# Designing an antibody Fv against a DUF995 domain-containing protein

Target, from Gammaproteobacteria: MFQEGQMNSTSRLYRDLFTTICTFLVITCTPLNALAKDLTGDEVAALISGNTVEAIHVSRGYKITTYYAPDGSYIQLSKGKRQQGKWHIDDNGCLCKQRGGKGGECRLIVEDGAIWKAYKIPRNMMKQRKHKRDFIKITQGNPNKL

Starting Fv, numbered sequentially along each chain: VH: QVQLKQSDAELVKPGASVKISCKASGYNFTESILHWVKQKPEQGLDWIGYILAGNDNTKYNEKFKDKVTLTADKSSSTASMHLNSLTSEDSAVYFCKRWEGDIEYWGQGTTLTVSS VL: DILMTQSHKFMSTSVGDRVSITCKASQDIENELAWYQQKPGRSPKVLIYSASTRATGVPDRFTGSGSGTDFTLTISNVQSEDLTDYFCQQEYDALNTFGVGTKLELK

The two are predicted to dock like this:
């Protein structure tokens, strides 16, 4: 008894249609991949935890180098000065940094082409987000021994 | 030692296009951003945009987005600003600027005159 | 856009005086403000950044103060070379915006 005959031309059409839909969805996603993408908290943690980030202060143009230790500490070099504090991912998926246990600066991380951008989100959700940093290089570990 | 040398003054007719260049020396061209600023007499400074020469990442002031295109040539360490469809409102001095070390460096400025 | 307002387009002073130039931001920009000096025919020169940090080579008679929305550039013991244009710039957002400037003139 041959049950393969139940997969007739109609069944092949559904598979071809599903294949076409998946191919079309991939093509559709490709143009969306060219657009900026807000990272989730898990994606931010995967990007920076245990890594060194070289960023640009976009308004002034100087480089900031930060090692984000997996234990939630950081060490940062900016304009020749070292700073240290604590980092965490908040409930909104934003990267937060604080010095000495005081309230921190929290930033949304956005993947945009070959770099990531960091934005301050205003408390008033009606105001536009403010572009603070370009993350231009991420290196595994602490190669600069910050 | 860091220098930003801009191209010479330009006198152009309305409707034309122009390229203003900014040649950098004495620093790592690919690891910093270069800003462009417009200055008209009595109207102050307008920020145009920036380019990160290492990967050509750009950001534009929305009011210049359709007027200006920023490019960078890594082999010559030269950033360029292309202005299209020129009008008398584009007559200004244009500056490039960047930060290096603890100093902010400015080009000497390029005067653009759009005259019918 | 973050609007930067300098309420006085012109201010008169004398050599040796103390003068204060003000700048107001349309929103809280923390300490992220720079002050520039510009002489005629020249490129702008940064004097102060981060509201109060003096740039390298800038005389100590120039001081910056303020945070949030209200900022002040103070020039003590004004010199003749200080009689020129001053303007502020916010450093808070990548979309840089500038005050229109204050010209410091001889009384």
């Amino acid at each position: 008894m041959f049950q393969e005959g139940q997969m007739n031309s109609t069944s092949r059409l559904y598979r071809d249609l599903f294949t076409t839909i998946c191919t079309f969805l991939v093509i559709t996603c490709t143009p969306l991949n060219a657009l900026a993408k807000d990272l989730t908290g898990d994606e931010v943690a995967a990007l920076i935890s245990g890594n060194t980030v070289e960023a640009i202060h976009v308004s002034r143009g100087y480089k900031i180098t930060t090692y984000y230790a997996p234990d939630g500490s950081y060490i940062q070099l900016s304009k020749g000065k070292r700073q240290q504090g604590k980092w965490h991912i908040d409930d909104n998926g934003c990267l937060c940094k604080q010095r000495g246990g005081k309230g921190g600066e929290c930033r949304l991380i956005v993947e945009d082409g070959a770099i990531w951008k960091a934005y301050k989100i205003p408390r008033n959700m009606m105001k536009q987000r403010k572009h603070k940093r370009d993350f231009i290089k991420i290196t595994q570990g602490n190669p600069n021994k910050l | 030692q860091v220098q930003l040398k801009q191209s010479d003054a330009e006198l152009v007719k309305p409707g034309a296009s122009v390229k203003i260049s900014c040649k950098a020396s004495g620093y790592n061209f690919t690891e910093s951003i270069l800003h462009w600023v417009k200055q008209k007499p009595e109207q102050g400074l307008d920020w145009i945009g920036y380019i990160l020469a290492g990967n050509d990442n750009t950001k534009y002031n929305e009011k210049f987005k359709d007027k200006v295109t920023l490019t960078a040539d890594k082999s010559s360490s030269t950033a360029s600003m292309h202005l299209n469809s020129l009008t008398s409102e584009d007559s200004a001095v244009y500056f490039c600027k960047r930060w290096e070390g603890d100093i902010e460096y400015w080009g000497q400025g390029t005067t653009l005159t759009v005259s019918s | 856009d973050i609007l930067m307002t300098q309420s006085h387009k012109f201010m008169s002073t004398s050599v040796g005086d103390r003068v204060s130039i003000t700048c107001k931001a349309s929103q809280d920009i923390e300490n992220e403000l720079a002050w520039y000096q510009q002489k005629p025919g020249r490129s702008p020169k940064v004097l102060i950044y981060s509201a109060s940090t003096r740039a390298t080579g800038v005389p100590d008679r120039f001081t910056g103060s303020g945070s949030g929305t209200d900022f002040t550039l103070t020039i003590s013991n004004v010199q003749s070379e200080d009689l020129t244009d001053y303007f502020c710039q916010q450093e808070y957002d990548a979309l840089n915006t500038f005050g229109v400037g204050t010209k410091l003139e001889l009384k």

Every structure and binding outcome described here is a computed prediction rather than a measurement.

## 1. Light Asn96Tyr

Light Asn96, in CDR-L3, only grazes target Ser59. After Asn96Tyr, the binder is predicted to bind far more loosely than the starting design, our first reference. No reliable pose emerges, perhaps because the aromatic ring is too bulky here.

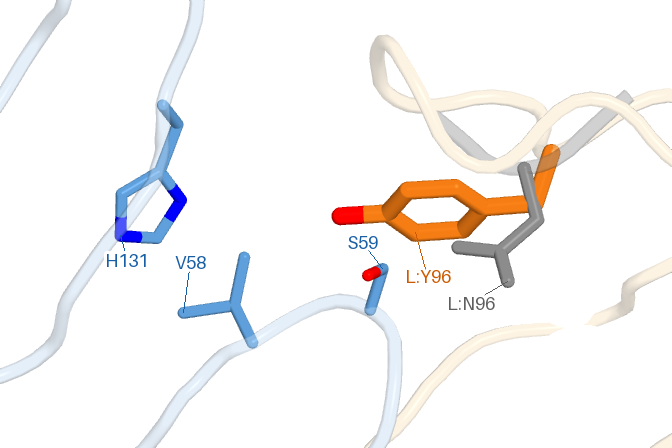
Light Asn96Tyr near target Val58, Ser59 and His131, with the old side chain gray, the new one orange and target residues blue. Dashes in these pictures mark polar contacts in a single prediction; the text goes by what most predictions agree on, which may be fewer bonds.

## 2. Light Asn96Gln

The same asparagine, at the edge of target Ser59, grows by one methylene. Predicted binding strength is higher, and this variant becomes the reference.

Gln96 still only brushes Ser59, but the pose shifts. Heavy Lys59 gains a hydrogen bond to target His131 and light Tyr49 settles against target Arg60, while heavy Asn57 loses its bond to target Asp134 and some heavy-chain packing goes. The benefit may come from this reseating, since the glutamine's own contacts do not explain it.

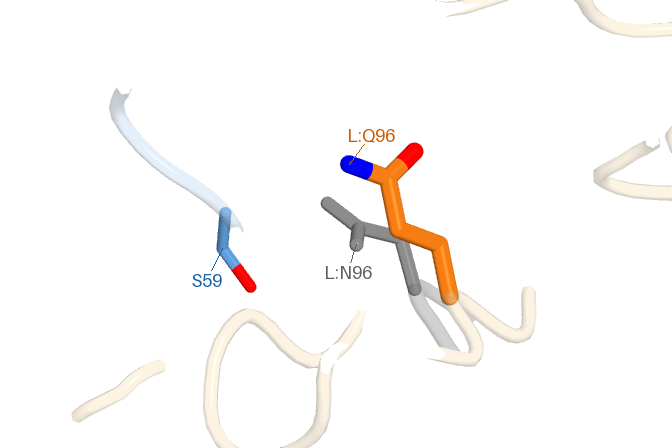
Light Asn96Gln beside target Ser59.

## 3. Heavy His35Trp

Heavy His35, in CDR-H1, hydrogen-bonds to the backbone of target Val58. With tryptophan, the modelled interface is about as good as that of the reference, which stays.

Trp35 keeps the bond and packs against target Ser59, Arg60 and Gly61, while heavy Asp102 gains a salt bridge to Arg60. Both rings offer an NH donor, which may matter more than the added surface.

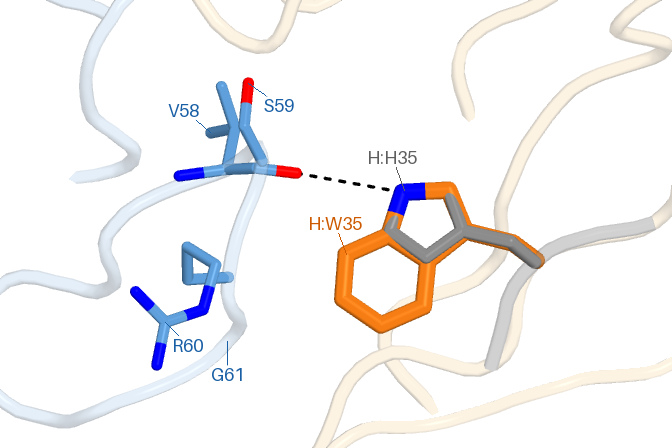
Heavy His35Trp with target Val58, Ser59, Arg60 and Gly61.

## 4. Heavy Gly101Leu

Heavy Gly101, in CDR-H3, has only slight contact with target Arg60. I'd call Gly101Leu neutral for predicted binding, and it is not kept. Heavy Asn57 regains its bond to target Asp134, but the leucine hardly reaches Arg60 either, so it probably buries little.

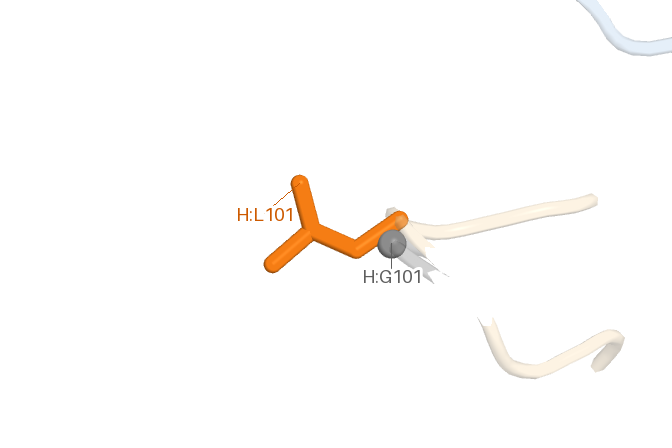
Heavy Gly101Leu, with no target residue near enough to draw.

## 5. Heavy Asn57Lys

Heavy Asn57, in CDR-H2, rests against target Ile115. After Asn57Lys, the binder is expected to bind much more weakly, and the reference stands. The variant has no dependable pose. One plausible cause is repulsion between the new lysine and nearby target Lys117.

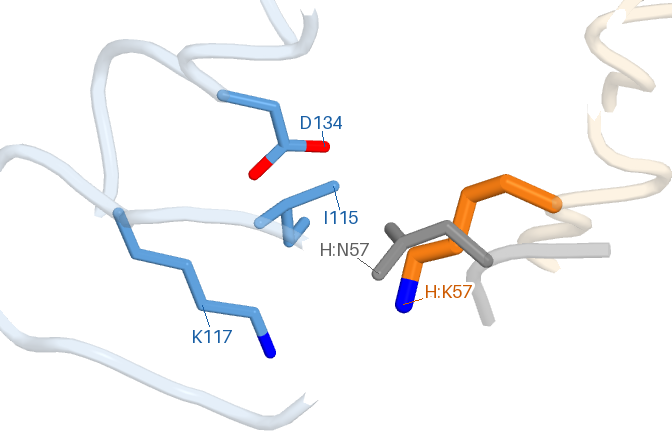
Heavy Asn57Lys near target Ile115, Lys117 and Asp134.

## 6. Heavy Lys59Thr

Heavy Lys59, also in CDR-H2, packs against and hydrogen-bonds to target His131, with its charge close to target Lys117. Computed binding strength for the threonine variant is higher, making it the new reference.

Thr59 keeps the His131 packing and now hydrogen-bonds to Lys117. Heavy Asn57 gains bonds to Lys117 and the target Asp112 backbone, and heavy Tyr50 packs against His131. Exchanging a positive charge for a small hydroxyl apparently turns a repelling neighbour into a partner.

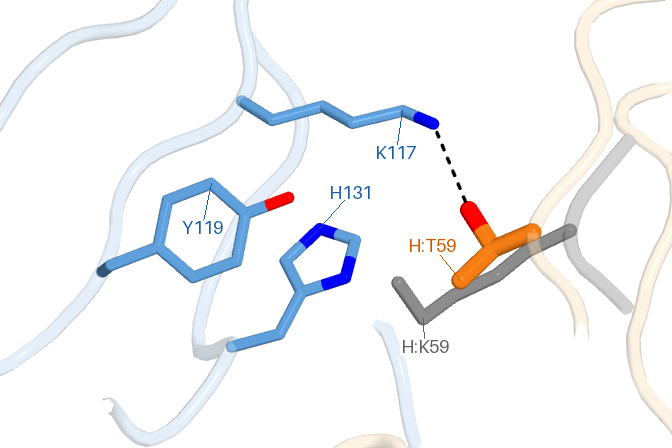
Heavy Lys59Thr with target Lys117, Tyr119 and His131.

## 7. Heavy Tyr50Gln + light Tyr49Gln + light Asp93Lys

Heavy Tyr50 packs against target Val58 and His131 and hydrogen-bonds to His131 and Asp134. Light Tyr49, a framework residue, lies against target Arg60. Light Asp93 packs against target Lys130 and forms backbone-mediated bonds with Ser59 and His131.

The predicted interface is far worse than the reference's, and all three changes are dropped. No credible pose is found. Losing two rings or placing a lysine beside target Lys130 could each hurt, and we cannot separate them.

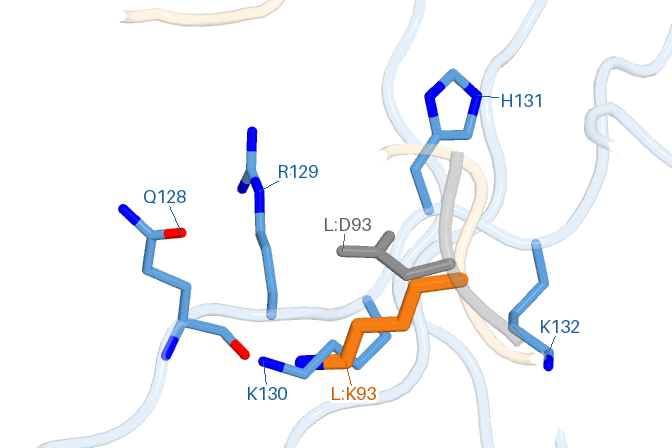
Light Asp93Lys, laid onto the earlier design's pose, with target Gln128, Arg129, Lys130, His131 and Lys132.

## 8. Light Tyr49Phe

Light Tyr49, which packs against target Arg60, loses only its hydroxyl. I'd call this neutral in the predictions, so tyrosine stays. Phe49 packs against the same arginine, suggesting that the ring suffices.

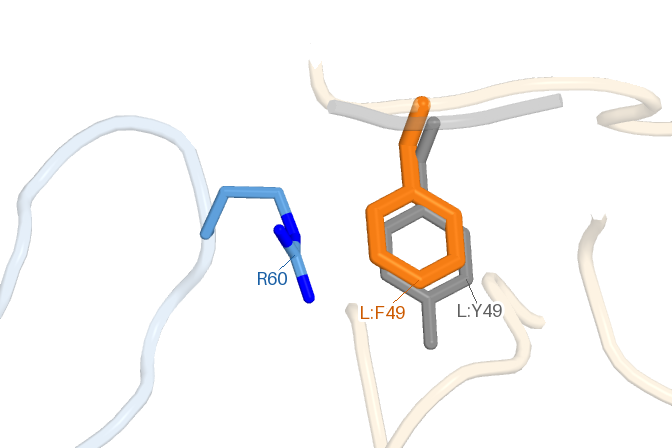
Light Tyr49Phe beside target Arg60.

## 9. Heavy Asn55Tyr + light Glu30Asp + light Glu91Asp

Heavy Asn55, in CDR-H2, just reaches target Ile115. Light Glu30, in CDR-L1, sits near the like charge of target Glu105. Light Glu91, in CDR-L3, packs against target Arg60 and bonds through its backbone to Ser59. After these changes, the binder is predicted to bind more tightly, and all three enter the reference.

Tyr55 packs against target Ile115 and Ile136, a hydrophobic pair suited to a ring. The shorter Asp30 makes no steady target contact, which may ease repulsion. Asp91 keeps its predecessor's contacts and adds packing on Ser59, whose backbone also gains a bond from heavy His35. Any of the three could account for the improvement.

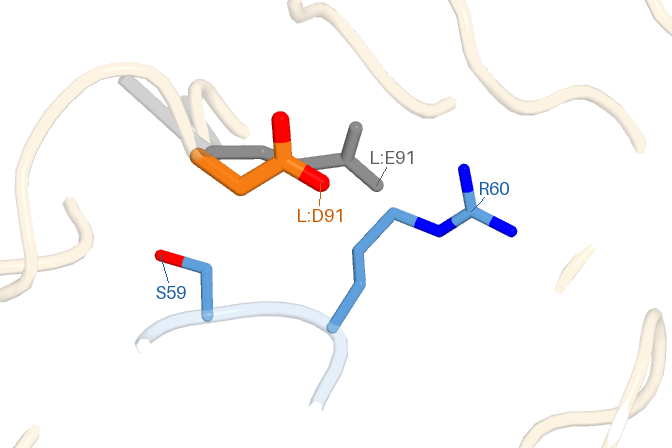
Light Glu91Asp with target Ser59 and Arg60.

## 10. Heavy Tyr55Leu + light Asp93Phe + light Ala94Pro

Heavy Tyr55 covers target Ile115 and Ile136. Light Asp93 contacts target Ser59, Lys130 and His131, while light Ala94 packs against Val58 and His131 and pairs backbones with His131. Predicted binding strength is far below the reference's, and the variant is set aside.

Leu55 reaches only Ile136. Phe93 packs against target Gln128 and Lys130 but loses both hydrogen bonds, and Pro94 has no steady contact. Proline lacks a backbone NH and restricts loop shape, so disrupted pairing with His131 is a reasonable suspect, though no change is tested alone.

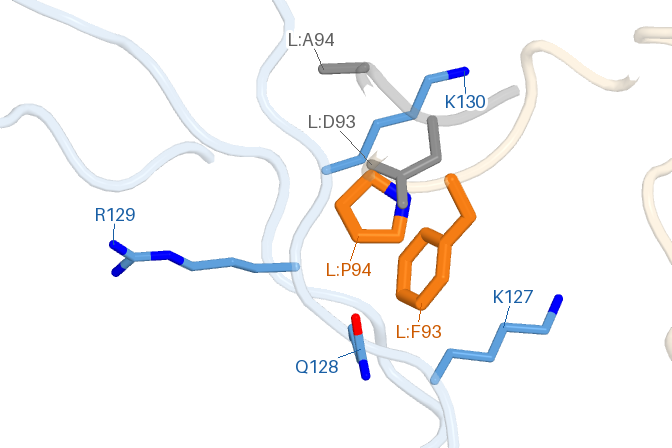
Light Asp93Phe + Ala94Pro, with the old binder laid onto the new pose, near target Lys127, Gln128, Arg129 and Lys130.

## 11. Light Ser50Asn + Tyr92Phe + Asp93Glu

Light Ser50, in CDR-L2, hydrogen-bonds to target Arg60. Light Tyr92 bonds to target Lys120, packs against Lys130 and bonds through its backbone to Lys132. Light Asp93 contacts target Ser59, Lys130 and His131. The modelled interface is roughly equal to that of the reference, which is retained.

Asn50 only skims target Arg60 and Lys79, and Phe92 keeps just the backbone bond. Glu93 loses the His131 bond but forms a salt bridge with Lys130, possibly offsetting the losses.

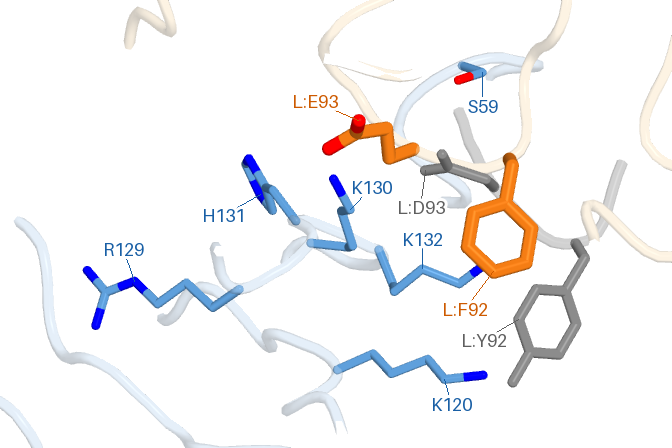
Light Asp93Glu + Tyr92Phe with target Ser59, Lys120, Arg129, Lys130, His131 and Lys132.

## 12. Heavy Ala53Leu

Heavy Ala53, in CDR-H2, has no lasting target contact. I'd call Ala53Leu a draw for predicted binding, and alanine remains. Neighbouring heavy Leu52 gains packing on target Ile115, but Leu53 still does not engage the target, which probably explains the indifference.

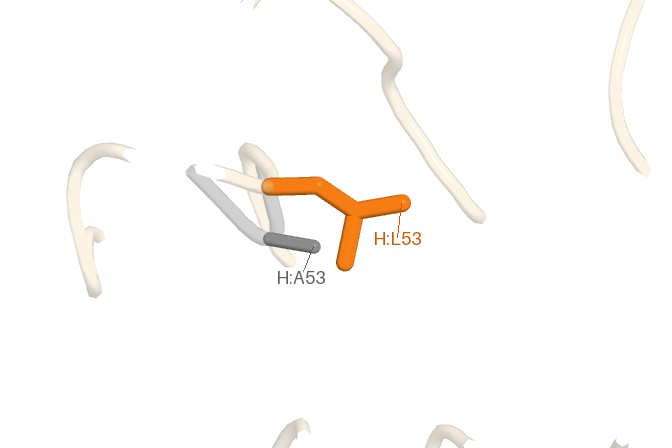
Heavy Ala53Leu, with no target residue within drawing range.

## 13. Heavy His35Gln + Tyr50Leu + Leu52Arg

Heavy His35 bonds to the backbones of target Val58 and Ser59. Heavy Tyr50 packs against target Val58 and His131 and bonds to Asp134, which heavy Leu52 also touches. After these changes, the binder is expected to bind far more loosely, so none is carried forward.

Gln35 keeps only the Ser59 bond, and Leu50 scarcely meets Val58. Arg52 packs against target Ile56 and forms a salt bridge with Asp134, but heavy Glu31 loses its bridge to target Lys63. The new ion pair seems unable to repay the weakened hold around Val58, although individual contributions are unresolved.

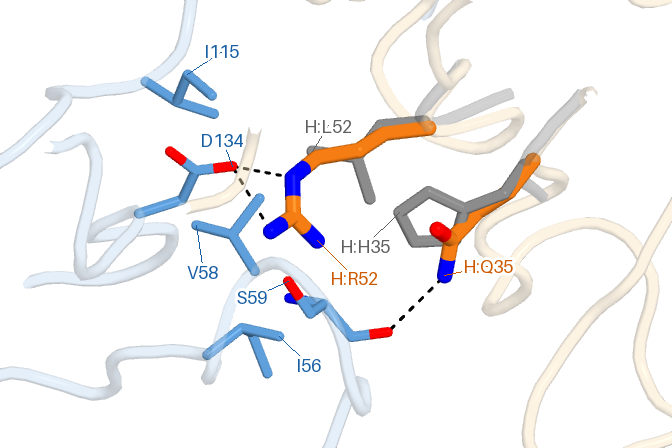
Heavy Leu52Arg + His35Gln, with the old binder laid onto the new pose, near target Ile56, Val58, Ser59, Ile115 and Asp134.

## 14. Light Asp91Asn

Light Asp91 packs against target Ser59 and Arg60 and bonds through its backbone to Ser59. Computed binding strength for the asparagine variant is level with the reference, which stays. Asn91 keeps both Ser59 contacts and loses the Arg60 packing, so negative charge appears dispensable here.

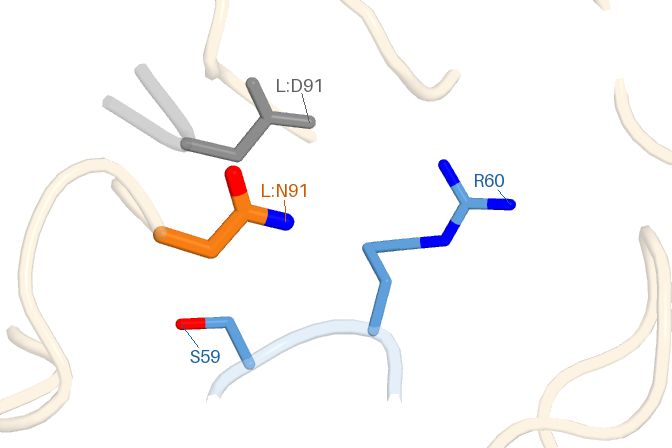
Light Asp91Asn beside target Ser59 and Arg60.

## 15. Light Tyr92Ile

Light Tyr92 contacts target Lys120, Lys130 and Lys132. With isoleucine, the predicted interface is about as good, and the reference is unchanged.

Ile92 loses the Lys120 bond but keeps the Lys130 packing and the backbone bond to Lys132, while light Gln27 gains a bond to Lys130. The Lys132 bond survives with tyrosine, phenylalanine and isoleucine, suggesting that the main chain matters most.

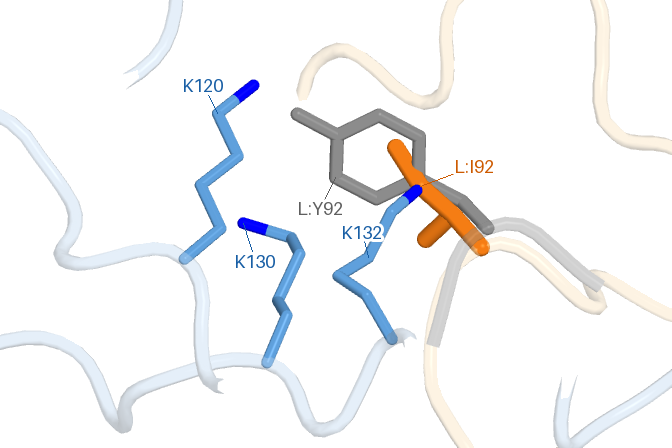
Light Tyr92Ile with target Lys120, Lys130 and Lys132.

## What the predictions favor

The overall best design is variant 9, which carries heavy Asn55Tyr + Lys59Thr and light Glu30Asp + Glu91Asp + Asn96Gln. It has a confidently modelled interface and is predicted to bind far better than the start.

Final Fv: VH: QVQLKQSDAELVKPGASVKISCKASGYNFTESILHWVKQKPEQGLDWIGYILAGYDNTTYNEKFKDKVTLTADKSSSTASMHLNSLTSEDSAVYFCKRWEGDIEYWGQGTTLTVSS VL: DILMTQSHKFMSTSVGDRVSITCKASQDIDNELAWYQQKPGRSPKVLIYSASTRATGVPDRFTGSGSGTDFTLTISNVQSEDLTDYFCQQDYDALQTFGVGTKLELK

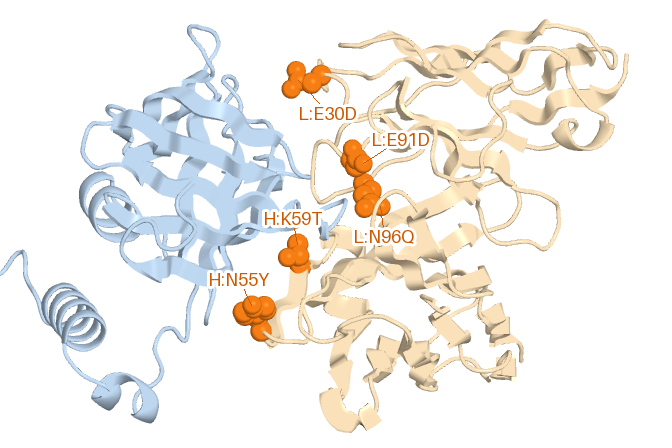
The final complex, with the target pale blue, the binder pale orange and side chains that differ from the start as orange spheres.

Around target Val58, Ser59 and Arg60, the predictions favor a hydrogen-bond donor at heavy 35, a ring at light 49, a short polar residue at light 91, and glutamine rather than tyrosine at light 96. Heavy Tyr50, spanning target Val58, His131 and Asp134, looks worth keeping, though it is only ever replaced alongside other changes.

Near target Lys117, they favor neutral polar side chains, Asn57 and Thr59 on the heavy chain, and disfavor lysine at either position. Heavy Tyr55 appears to suit the neighbouring target isoleucines.

Along target Lys130 to Lys132, they favor preserving the backbone bonds of light 92 to 94. The side chain at light 92 can vary, while an acid at 93 and alanine at 94 are the safer choices. Lysine or phenylalanine at 93 and proline at 94 are suspect, but only on evidence from combined changes. Extra bulk that does not engage the target, as at heavy 53 and 101, brings no predicted gain.